# Shaping a minibinder against thiamine diphosphokinase

Our target is a thiamine diphosphokinase from Chloroflexota, an enzyme that converts thiamine into the cofactor thiamine diphosphate. The site we are looking at spans a helix bearing several glutamates, a nearby loop rich in arginine and histidine, and the protein's N-terminal stretch.

Here is the target sequence: MLIHPPPAEEGVSLRAVIFANGVFNPSPLTNHWLAGSNLYIAADGGLRLCQQFNLLPDILIGDFDSLSEQEVQQMLAQGVQVRRYPARKDETDLELALQAASEQAVDEIVILGGLGARWDQTLANLLLPAHRRFRHIPVVLVDGVHEIYMLNAPPTCKRFLQGREGDTLSLIPIGGDVRGVLLSGVEYPLNNENLVFGATRGLSNVFLEQTVPLEIQEGSLLVVVLHTSNSIPGGVP

We begin with this three-helix minibinder of 81 residues: SEMEIFKRMKIAKRKFAALVKKHGISKEHPLVKRYFEIQDQNYKVGTNDALSEKEFEEELEKVAQDFEQALKNLEEYIASR

Predicted complex (target, then binder):
């Protein structure tokens, strides 16, 4: 049943939360992203992560090579929309989940369990939001105290990053140079500057305010926020 | 712009889904089947890596218009019964 959730038209955001089949480290940040009313999509073995949060997915999608037939049938019996694909499909399960989320006309997508597995899979997962079929939707990948955003331009892309003084912010160009970077409220601000693909200039910046405005004019930029203020209090001897 | 086209699609899709739910319209109804045909076409446009950026925007505009027409047709059907 491919029924869209009821739309939130006047200023009410609709979020899809995708549970992927990778390793996931919960934190207080997880509670933030799961708060409210969300559309839940489980990608293959990500069903188990969804169940860890006592959530029933709206959509279960993939080839189900990580699930027993009994697990799939149990989801069907509970009213879950099951979308089974051949094991030799061209798309990854996360890619199928992103497609399903985009079809639901959501305002943003959060991916849990998309990091922390094999590096080849993690890299592919980080790049998917730059694909032109997804680049119009805000996507964040979350693991532990990390939030990873993809900004895509053109058109000019603006974000207001939330954090605390001392949190780490890294900017990583993907696929080419990123032009017209405006970044303020951080230790090393950028004023209409370019970040070169493959260079390390944008790494390990520091939040000086709770809200950090970031804007880019052209390119694809991975933005890694590490909430270090929630990690270890005090210094190291 | 590409962003405006996607915004139009989002609005049309949400309104369509809301009307289908509100009026209990079957997923087997020809108007709903047409909607899913348009969704399949949207997928084909999105995954066609041979399209230039200009061609992609042109094809995306056609898909947005089809979603908007599907919404109009559904609204007319609901009003007529």
């Amino acid at each position: 049943m491919l029924i869209h959730p009821p739309p939130a038209e006047e200023g009410v955001s609709l979020r899809a939360v995708i549970f992927a089949n990778g390793v996931f480290n919960p934190s207080p940040l997880t509670n933030h992203w799961l708060a409210g009313s969300n559309l839940y999509i489980a990608a293959d073995g990500g069903l188990r992560l969804c169940q860890q949060f006592n959530l029933l997915p709206d959509i279960l999608i993939g080839d189900f090579d990580s699930l027993s037939e009994q697990e799939v049938q149990q989801m069907l019996a509970q009213g879950v929309q099951v979308r089974r694909y051949p094991a030799r499909k061209d798309e990854t399960d996360l890619e199928l989940a992103l497609q399903a989320a985009s079809e639901q006309a959501v305002d943003e997508i959060v991916i849990l369990g998309g990091l922390g597995a094999r590096w080849d899979q993690t890299l592919a997962n980080l790049l998917l939001p730059a694909h032109r079929r997804f680049r119009h939707i805000p996507v964040v990948l979350v693991d532990g105290v990390h939030e990873i955003y993809m900004l895509n331009a053109p058109p000019t892309c603006k974000r207001f990053l939330q954090g605390r003084e001392g949190d780490t912010l890294s900017l990583i160009p993907i696929g080419g140079d990123v032009r017209g970077v405006l970044l303020s409220g951080v230790e090393y601000p950028l004023n209409n500057e370019n970040l070169v693909f493959g260079a390390t200039r944008g790494l390990s910046n520091v939040f000086l305010e709770q809200t950090v405005p970031l804007e880019i004019q052209e390119g694809s930029l991975l933005v890694v926020v590490l909430h270090t203020s929630n990690s270890i209090p005090g210094g190291v001897p | 712009s590409e962003m405006e086209i996607f915004k139009r699609m989002k609005i049309a899709k949400r309104k369509f889904a809301a009307l289908v739910k509100k009026h209990g319209i079957s997923k087997e109804h020809p108007l709903v089947k047409r909607y899913f045909e348009i969704q399949d076409q949207n997928y084909k446009v999105g995954t066609n890596d041979a399209l230039s950026e200009k061609e992609f925007e042109e094809e995306l505009e056609k898909v947005a218009q089809d979603f908007e027409q599907a919404l109009k047709n559904l609204e007319e059907y609901i009003a007529s019964r």

None of these binders has been made or assayed, so every structure and outcome is a prediction.

At the outset, the binder's first helix lies against target Ala105, Asp107 and His136. Its second helix meets target Glu91, Gln99, Glu103 and Arg133, while the following loop and third helix gather around target Arg132. Each variant is built from the best design so far, which we call the parent, and compared with it.

## Phe36Asn

We start in the binder's second helix, where Phe36 has no steady contact with the target. With Phe36Asn, the predicted association seems to hold, and we keep the parent.

The asparagine rests against target Met1, and contacts appear elsewhere, including a hydrogen bond from binder Gln39 to the backbone of target Glu103. Notice that new contacts need not add up to a better design.

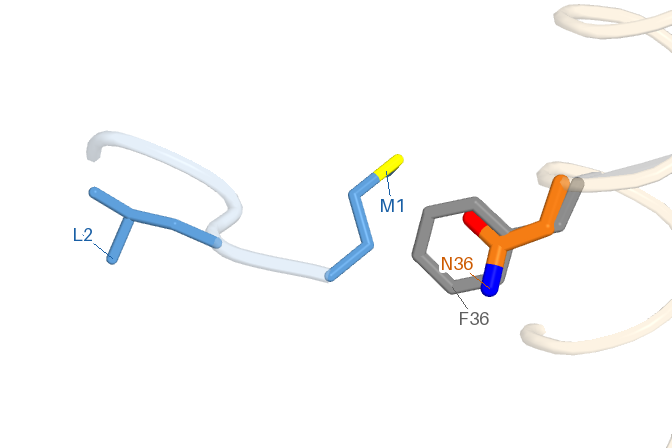
Phe36Asn beside target Met1 and Leu2, with the old side chain gray, the new one orange and target residues blue. Here and below, any dashes link polar atoms that lie close in one sampled model; the text follows the consensus of the predictions, so the two can differ.

## Met3Asn/Phe6Gln/Gly46His/Leu51Glu

Binder Met3 and Phe6 both lean on target His136, and Met3 also reaches target Pro155. Binder Gly46 grazes target His131 and Arg133, while binder Leu51 makes a backbone hydrogen bond to target Arg132. We alter all four, and the predicted grip is greatly loosened.

The variant has no reliable placement on the target, and we cannot assign the blame to any one mutation. The parent stays.

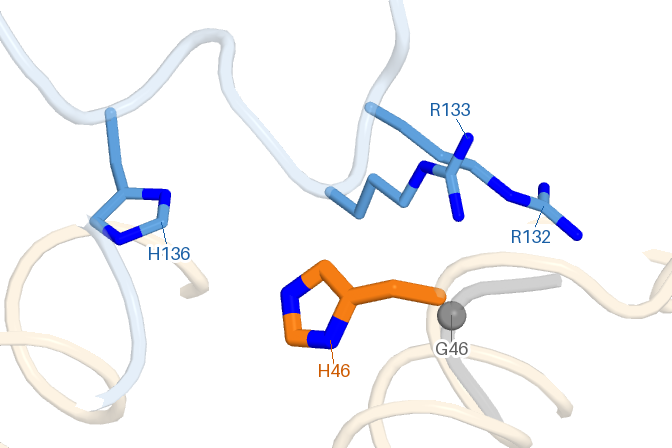
Gly46His, overlaid on the parent's pose, near target Arg132, Arg133 and His136.

## Phe6Leu

Now take binder Phe6 alone, the first-helix ring that lies against target His136. Upon Phe6Leu, the complex is predicted to form far less readily, so the mutation is dropped.

No trustworthy arrangement emerges for us to inspect. Perhaps a branched leucine fits the histidine poorly; being hydrophobic is apparently not enough here.

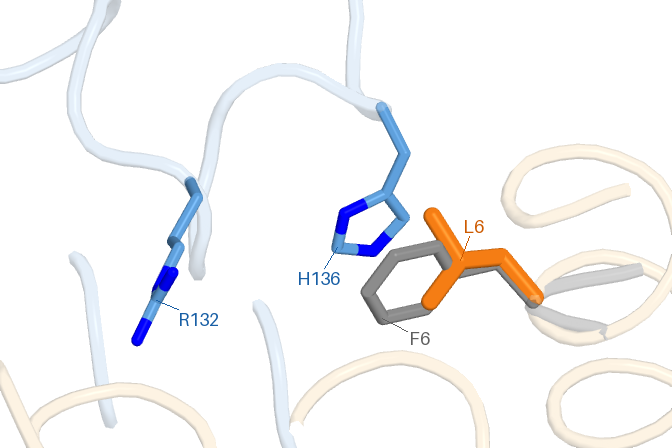
Phe6Leu, overlaid on the parent's pose, with target Arg132 and His136.

## Tyr35Glu

Tyr35, in the binder's second helix, only brushes target Glu103. The Tyr35Glu variant is predicted to be a much weaker binder than the parent, and we set it aside.

The glutamate finds no lasting partner on the target. So small a change in contacts hardly explains the result, though repulsion from target Glu103 or poorer packing within the binder might.

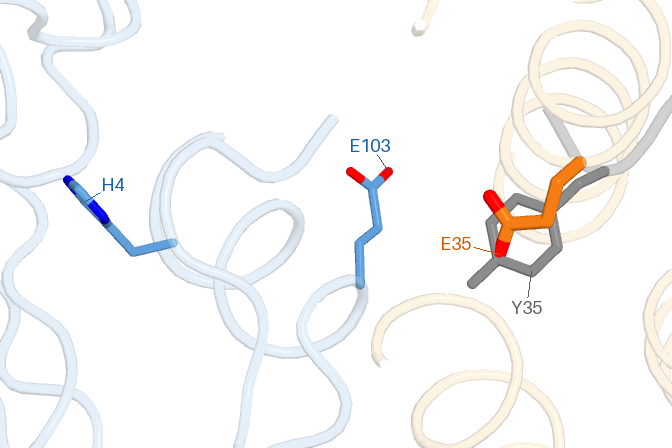
Tyr35Glu with target His4 and Glu103.

## Arg14Tyr/Tyr35Ser/Asn48Asp/Phe56Asp

Binder Arg14 touches target Leu14 and Ala105, hydrogen-bonds to the backbone of that alanine and forms a salt bridge with target Asp107. Binder Tyr35 skims target Glu103, and binder Asn48 and Phe56 hold target Arg132 through a backbone hydrogen bond and packing, respectively. Introduce these four mutations and what you get is a steep decline in predicted binding.

The variant cannot be placed with confidence and is discarded. Several interactions are put at risk together, so the cause remains open.

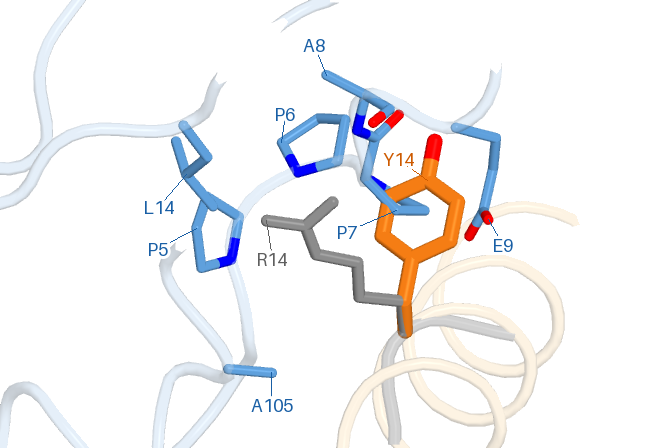
Arg14Tyr, overlaid on the parent's pose, near target Pro5 through Glu9, Leu14 and Ala105.

## Arg14Leu

What about changing only binder Arg14, with its polar links from the first helix to target Ala105 and Asp107? With Arg14Leu, the modelled association seems to deteriorate, and the arginine stays.

Leucine still touches target Ala105, but the salt bridge, the hydrogen bond and the contact with target Leu14 are gone. This spot probably rewards both the reach of arginine and its charged tip.

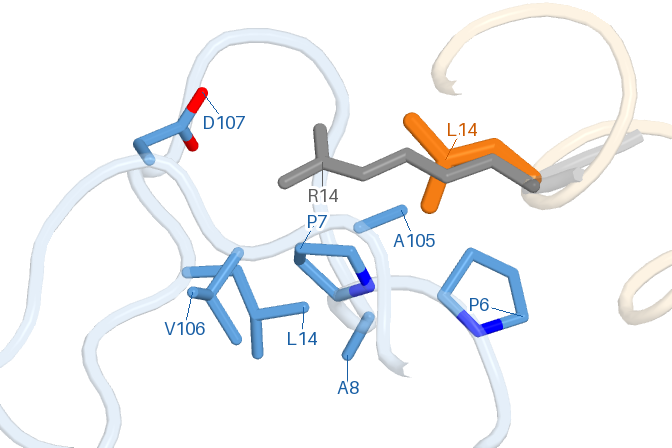
Arg14Leu among target residues including Leu14, Ala105 and Asp107.

## Phe6Gln

We return to binder Phe6 and its contact with target His136. The binder is altered by Phe6Gln, and its predicted grip is thereby tightened. This variant becomes the parent.

Glutamine keeps the packing against target His136 and adds a hydrogen bond to it, although binder Asn48 loses its backbone bond to target Arg132. Histidine is polar as well as aromatic, so it plausibly suits a neighbor that can both cover it and bond with it. This same mutation was in our first four-mutation variant, where its companions masked its value.

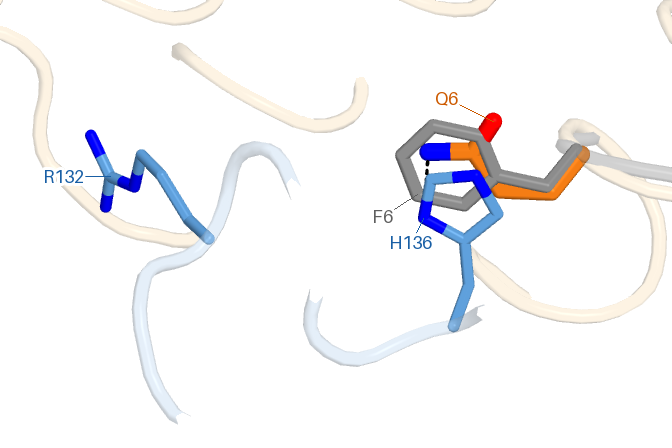
Phe6Gln with target Arg132 and His136.

## Asp40Glu

Asp40, in the binder's second helix, has no persistent target contact, and glutamate lengthens it by one methylene group. Upon Asp40Glu, the modelled complex forms far less readily. We keep the aspartate.

The glutamate does not engage the target either. Binder Asn48 regains its bond to target Arg132, and binder Arg14 slips off target Leu14, but these shifts do not explain so large a loss.

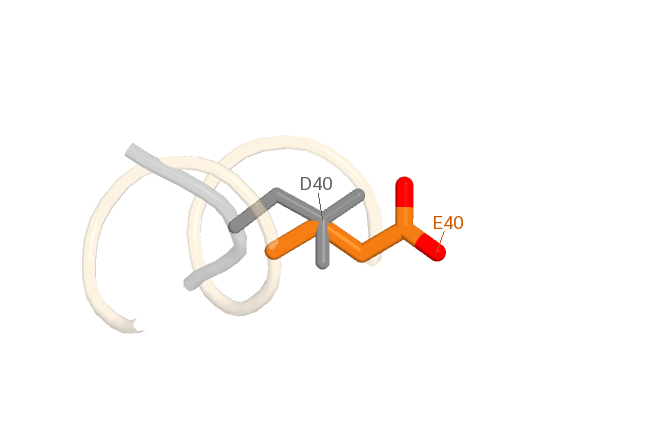
Asp40Glu on the binder, with no target residue near enough to be drawn.

## Gly46Arg

Gly46, near the end of the binder's second helix, lightly touches target His131, Arg132 and Arg133. The Gly46Arg variant is expected to bind far more weakly than the parent, and it goes no further.

We have no dependable structure for it. A reasonable guess is that a bulky side chain crowds the target loop, with the positive charge an added burden beside two arginines. Crowding would also fit the earlier variant containing Gly46His.

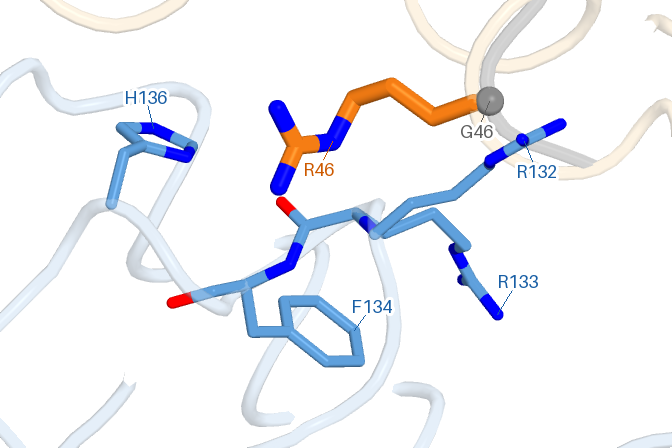
Gly46Arg, overlaid on the parent's pose, with target Arg132, Arg133, Phe134 and His136.

## Tyr43Lys

One helical turn back, binder Tyr43 hydrogen-bonds to target Glu91 and lies against both that residue and target Gln99. Introduce Tyr43Lys and you get a sharp decline in computed binding, so the parent stands.

You might expect lysine to pair with the glutamate, but no convincing complex appears. In this parent, the new charge may not repay the loss of the ring, especially with target Arg133 nearby.

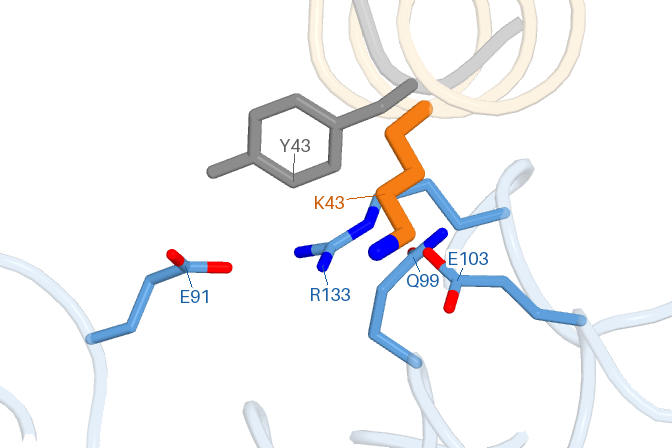
Tyr43Lys, overlaid on the parent's pose, with target Glu91, Gln99, Glu103 and Arg133.

## Phe36Tyr

In the current parent, binder Phe36 sits against target Met1. With Phe36Tyr, the predicted association seems to deteriorate severely, and we keep phenylalanine.

The variant's position on the target is uncertain, so contacts offer no explanation. Since the smaller, polar asparagine was tolerated in the starting design, the trouble may be tyrosine's extra length more than its polarity.

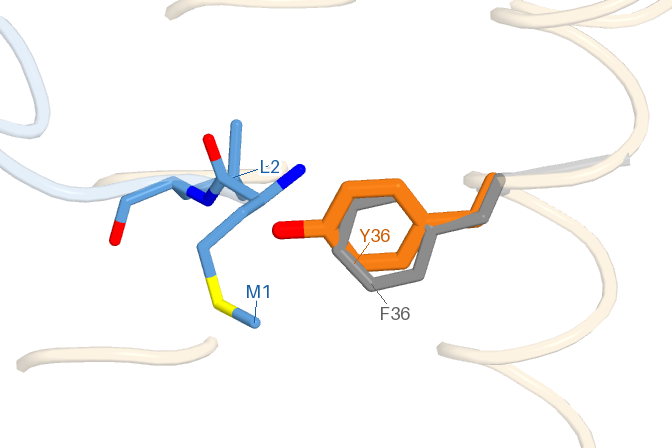
Phe36Tyr, overlaid on the parent's pose, beside target Met1 and Leu2.

## Tyr43Asp

Back to binder Tyr43, the partner of target Glu91 and Gln99. We alter the binder by Tyr43Asp, and its modelled grip is greatly loosened. Again the parent stays.

The binder now docks differently, with the aspartate touching and hydrogen-bonding to target His32. A short acid probably sits poorly opposite target Glu91, and the new bond belongs to a different arrangement altogether.

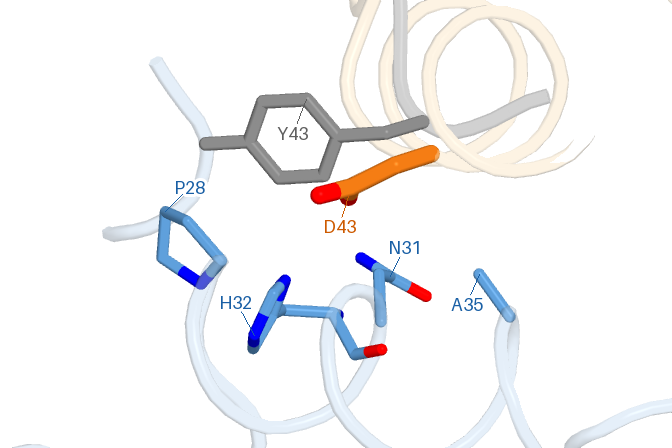
Tyr43Asp, with the parent overlaid on the variant's pose, near target Pro28, Asn31, His32 and Ala35.

## Gln6His/Lys13Met/Tyr43Lys/Thr47Asp

In the binder's first helix, Gln6 bonds to target His136 and Lys13 touches target Ala105. In its second, Tyr43 meets target Glu91 and Gln99, and Thr47 rests on target Arg133. Upon these four mutations, the complex is predicted to form more readily, and all four pass into the new parent.

Binder His6 preserves the packing and hydrogen bond with target His136, while binder Met13 lies across target Glu103 and Ala105. Binder Lys43 forms a salt bridge with target Glu91 and touches target Gln99, but also comes against the like charge of target Arg133. Binder Asp47 makes a salt bridge with that very arginine. Elsewhere, binder Asn48 recovers its bond to target Arg132, and binder Arg14 leaves target Leu14.

Remember that Tyr43Lys alone was very costly. The aspartate may make it acceptable by completing a network of alternating charges, but no variant isolates that pair, so the credit belongs to the group.

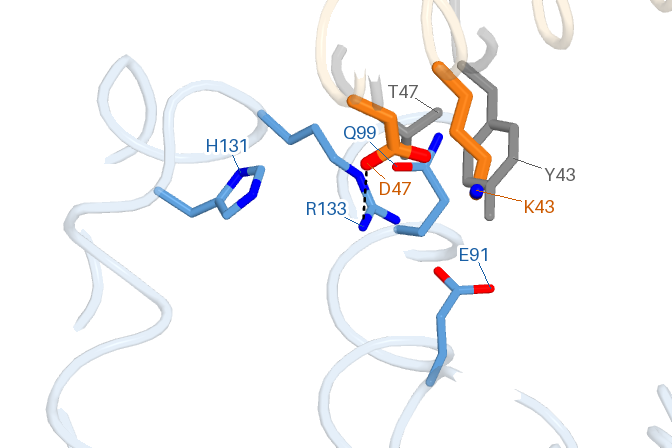
Tyr43Lys/Thr47Asp with target Glu91, Gln99, His131 and Arg133.

## Ala18Arg

Ala18, in the binder's first helix, just reaches target Pro5. The Ala18Arg variant is about the same as the parent in predicted binding, and we do not carry it forward.

The arginine lies against target Pro6, and binder Phe16 and Tyr35 pick up target Ile3, while binder Met13 lets go of target Glu103. There seems to be room for a long side chain here, but its charge finds no partner.

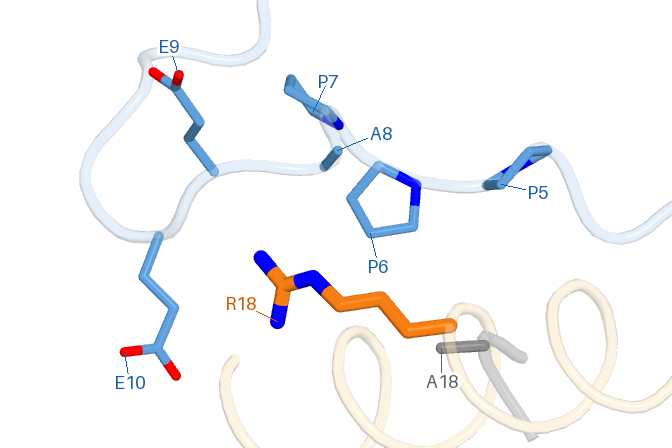
Ala18Arg alongside target Pro5 through Glu10.

## Met13His

Binder Met13 stretches from the first helix over target Glu103 and Ala105. Introduce Met13His and what you get is a large decline in predicted binding. Methionine stays.

Histidine hydrogen-bonds to the backbone of target Glu103 and touches target Gln104 and Ala105, while binder Lys43 loses its packing against target Arg133. Despite the added bond, a rigid ring may fit here less well than a flexible chain such as methionine or the original lysine.

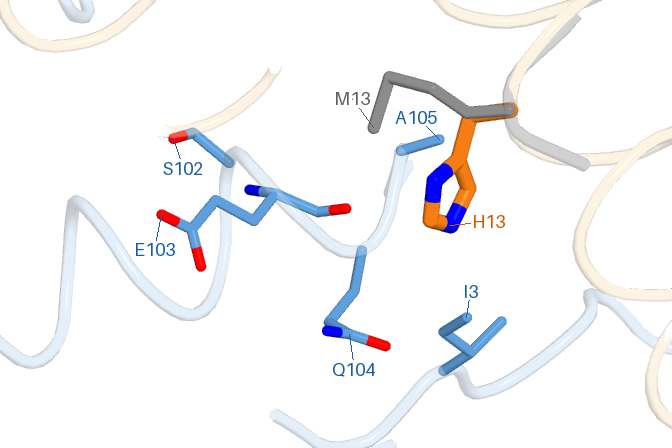
Met13His with target Ile3 and Ser102 through Ala105.

## Lys27Glu

Binder Lys27 sits in the loop between the first two helices, without a steady target contact. With Lys27Glu, the predicted association seems to improve, and we adopt the mutation.

The glutamate only grazes target Met1, Leu2 and Ile3, and binder Arg14 regains target Leu14. These contacts do not clearly explain the gain. The reversed charge might suit the target's amino terminus, or it might settle the binder's own loop.

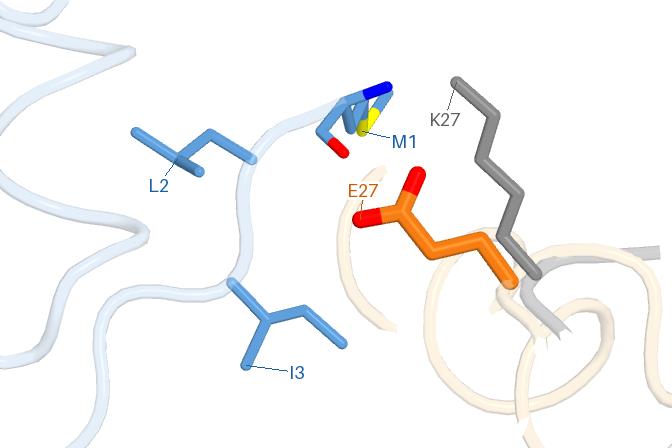
Lys27Glu near target Met1, Leu2 and Ile3.

## Phe6His/Lys13Met/Lys27Glu/Tyr43Lys/Thr47Asp

That last variant is our best design overall. It differs from the start by these five mutations and is predicted to bind far better.

Here is its sequence: SEMEIHKRMKIAMRKFAALVKKHGISEEHPLVKRYFEIQDQNKKVGDNDALSEKEFEEELEKVAQDFEQALKNLEEYIASR

Its interface is modelled with confidence. Alongside the polar contacts we have followed, it holds the target's N-terminal stretch: binder Phe36 meets target Met1 and Ile3, and binder Val20, Lys21 and Ala18 meet target Ile3, Pro5 and Pro6, respectively.

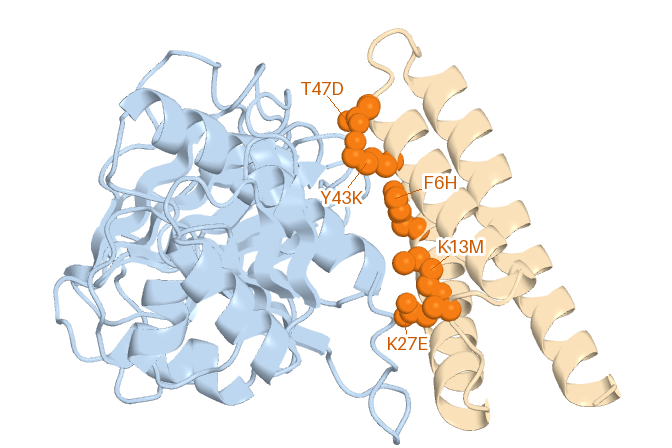
The whole final complex, with the target pale blue, the binder pale orange and the side chains that differ from the start as orange spheres.

## What this target wants

On the binder's first helix, the predictions favor arginine at position 14, reaching target Asp107 and the backbone of target Ala105. They favor glutamine or histidine at position 6, packing against target His136 and hydrogen-bonding to it, and a flexible chain at position 13.

On the second helix, they favor a partner for target Glu91 at position 43: tyrosine, or lysine in the combination that includes an aspartate at 47 facing target Arg133. Other contacts appear in both the first and final models without being tested individually. Binder Glu2 pairs with target Arg135, binder Glu53 with target Arg132 and Arg135, and binder Lys10 with target Asp107, while binder Asn48, Leu51 and Phe56 cradle target Arg132.

The predictions disfavor leucine at binder positions 6 and 14, histidine at 13, aspartate or an unaccompanied lysine at 43, and a bulky replacement for Gly46. Binder positions with little target contact matter too: the models prefer glutamate at 27, and strongly disfavor glutamate at 35 or 40 and tyrosine at 36.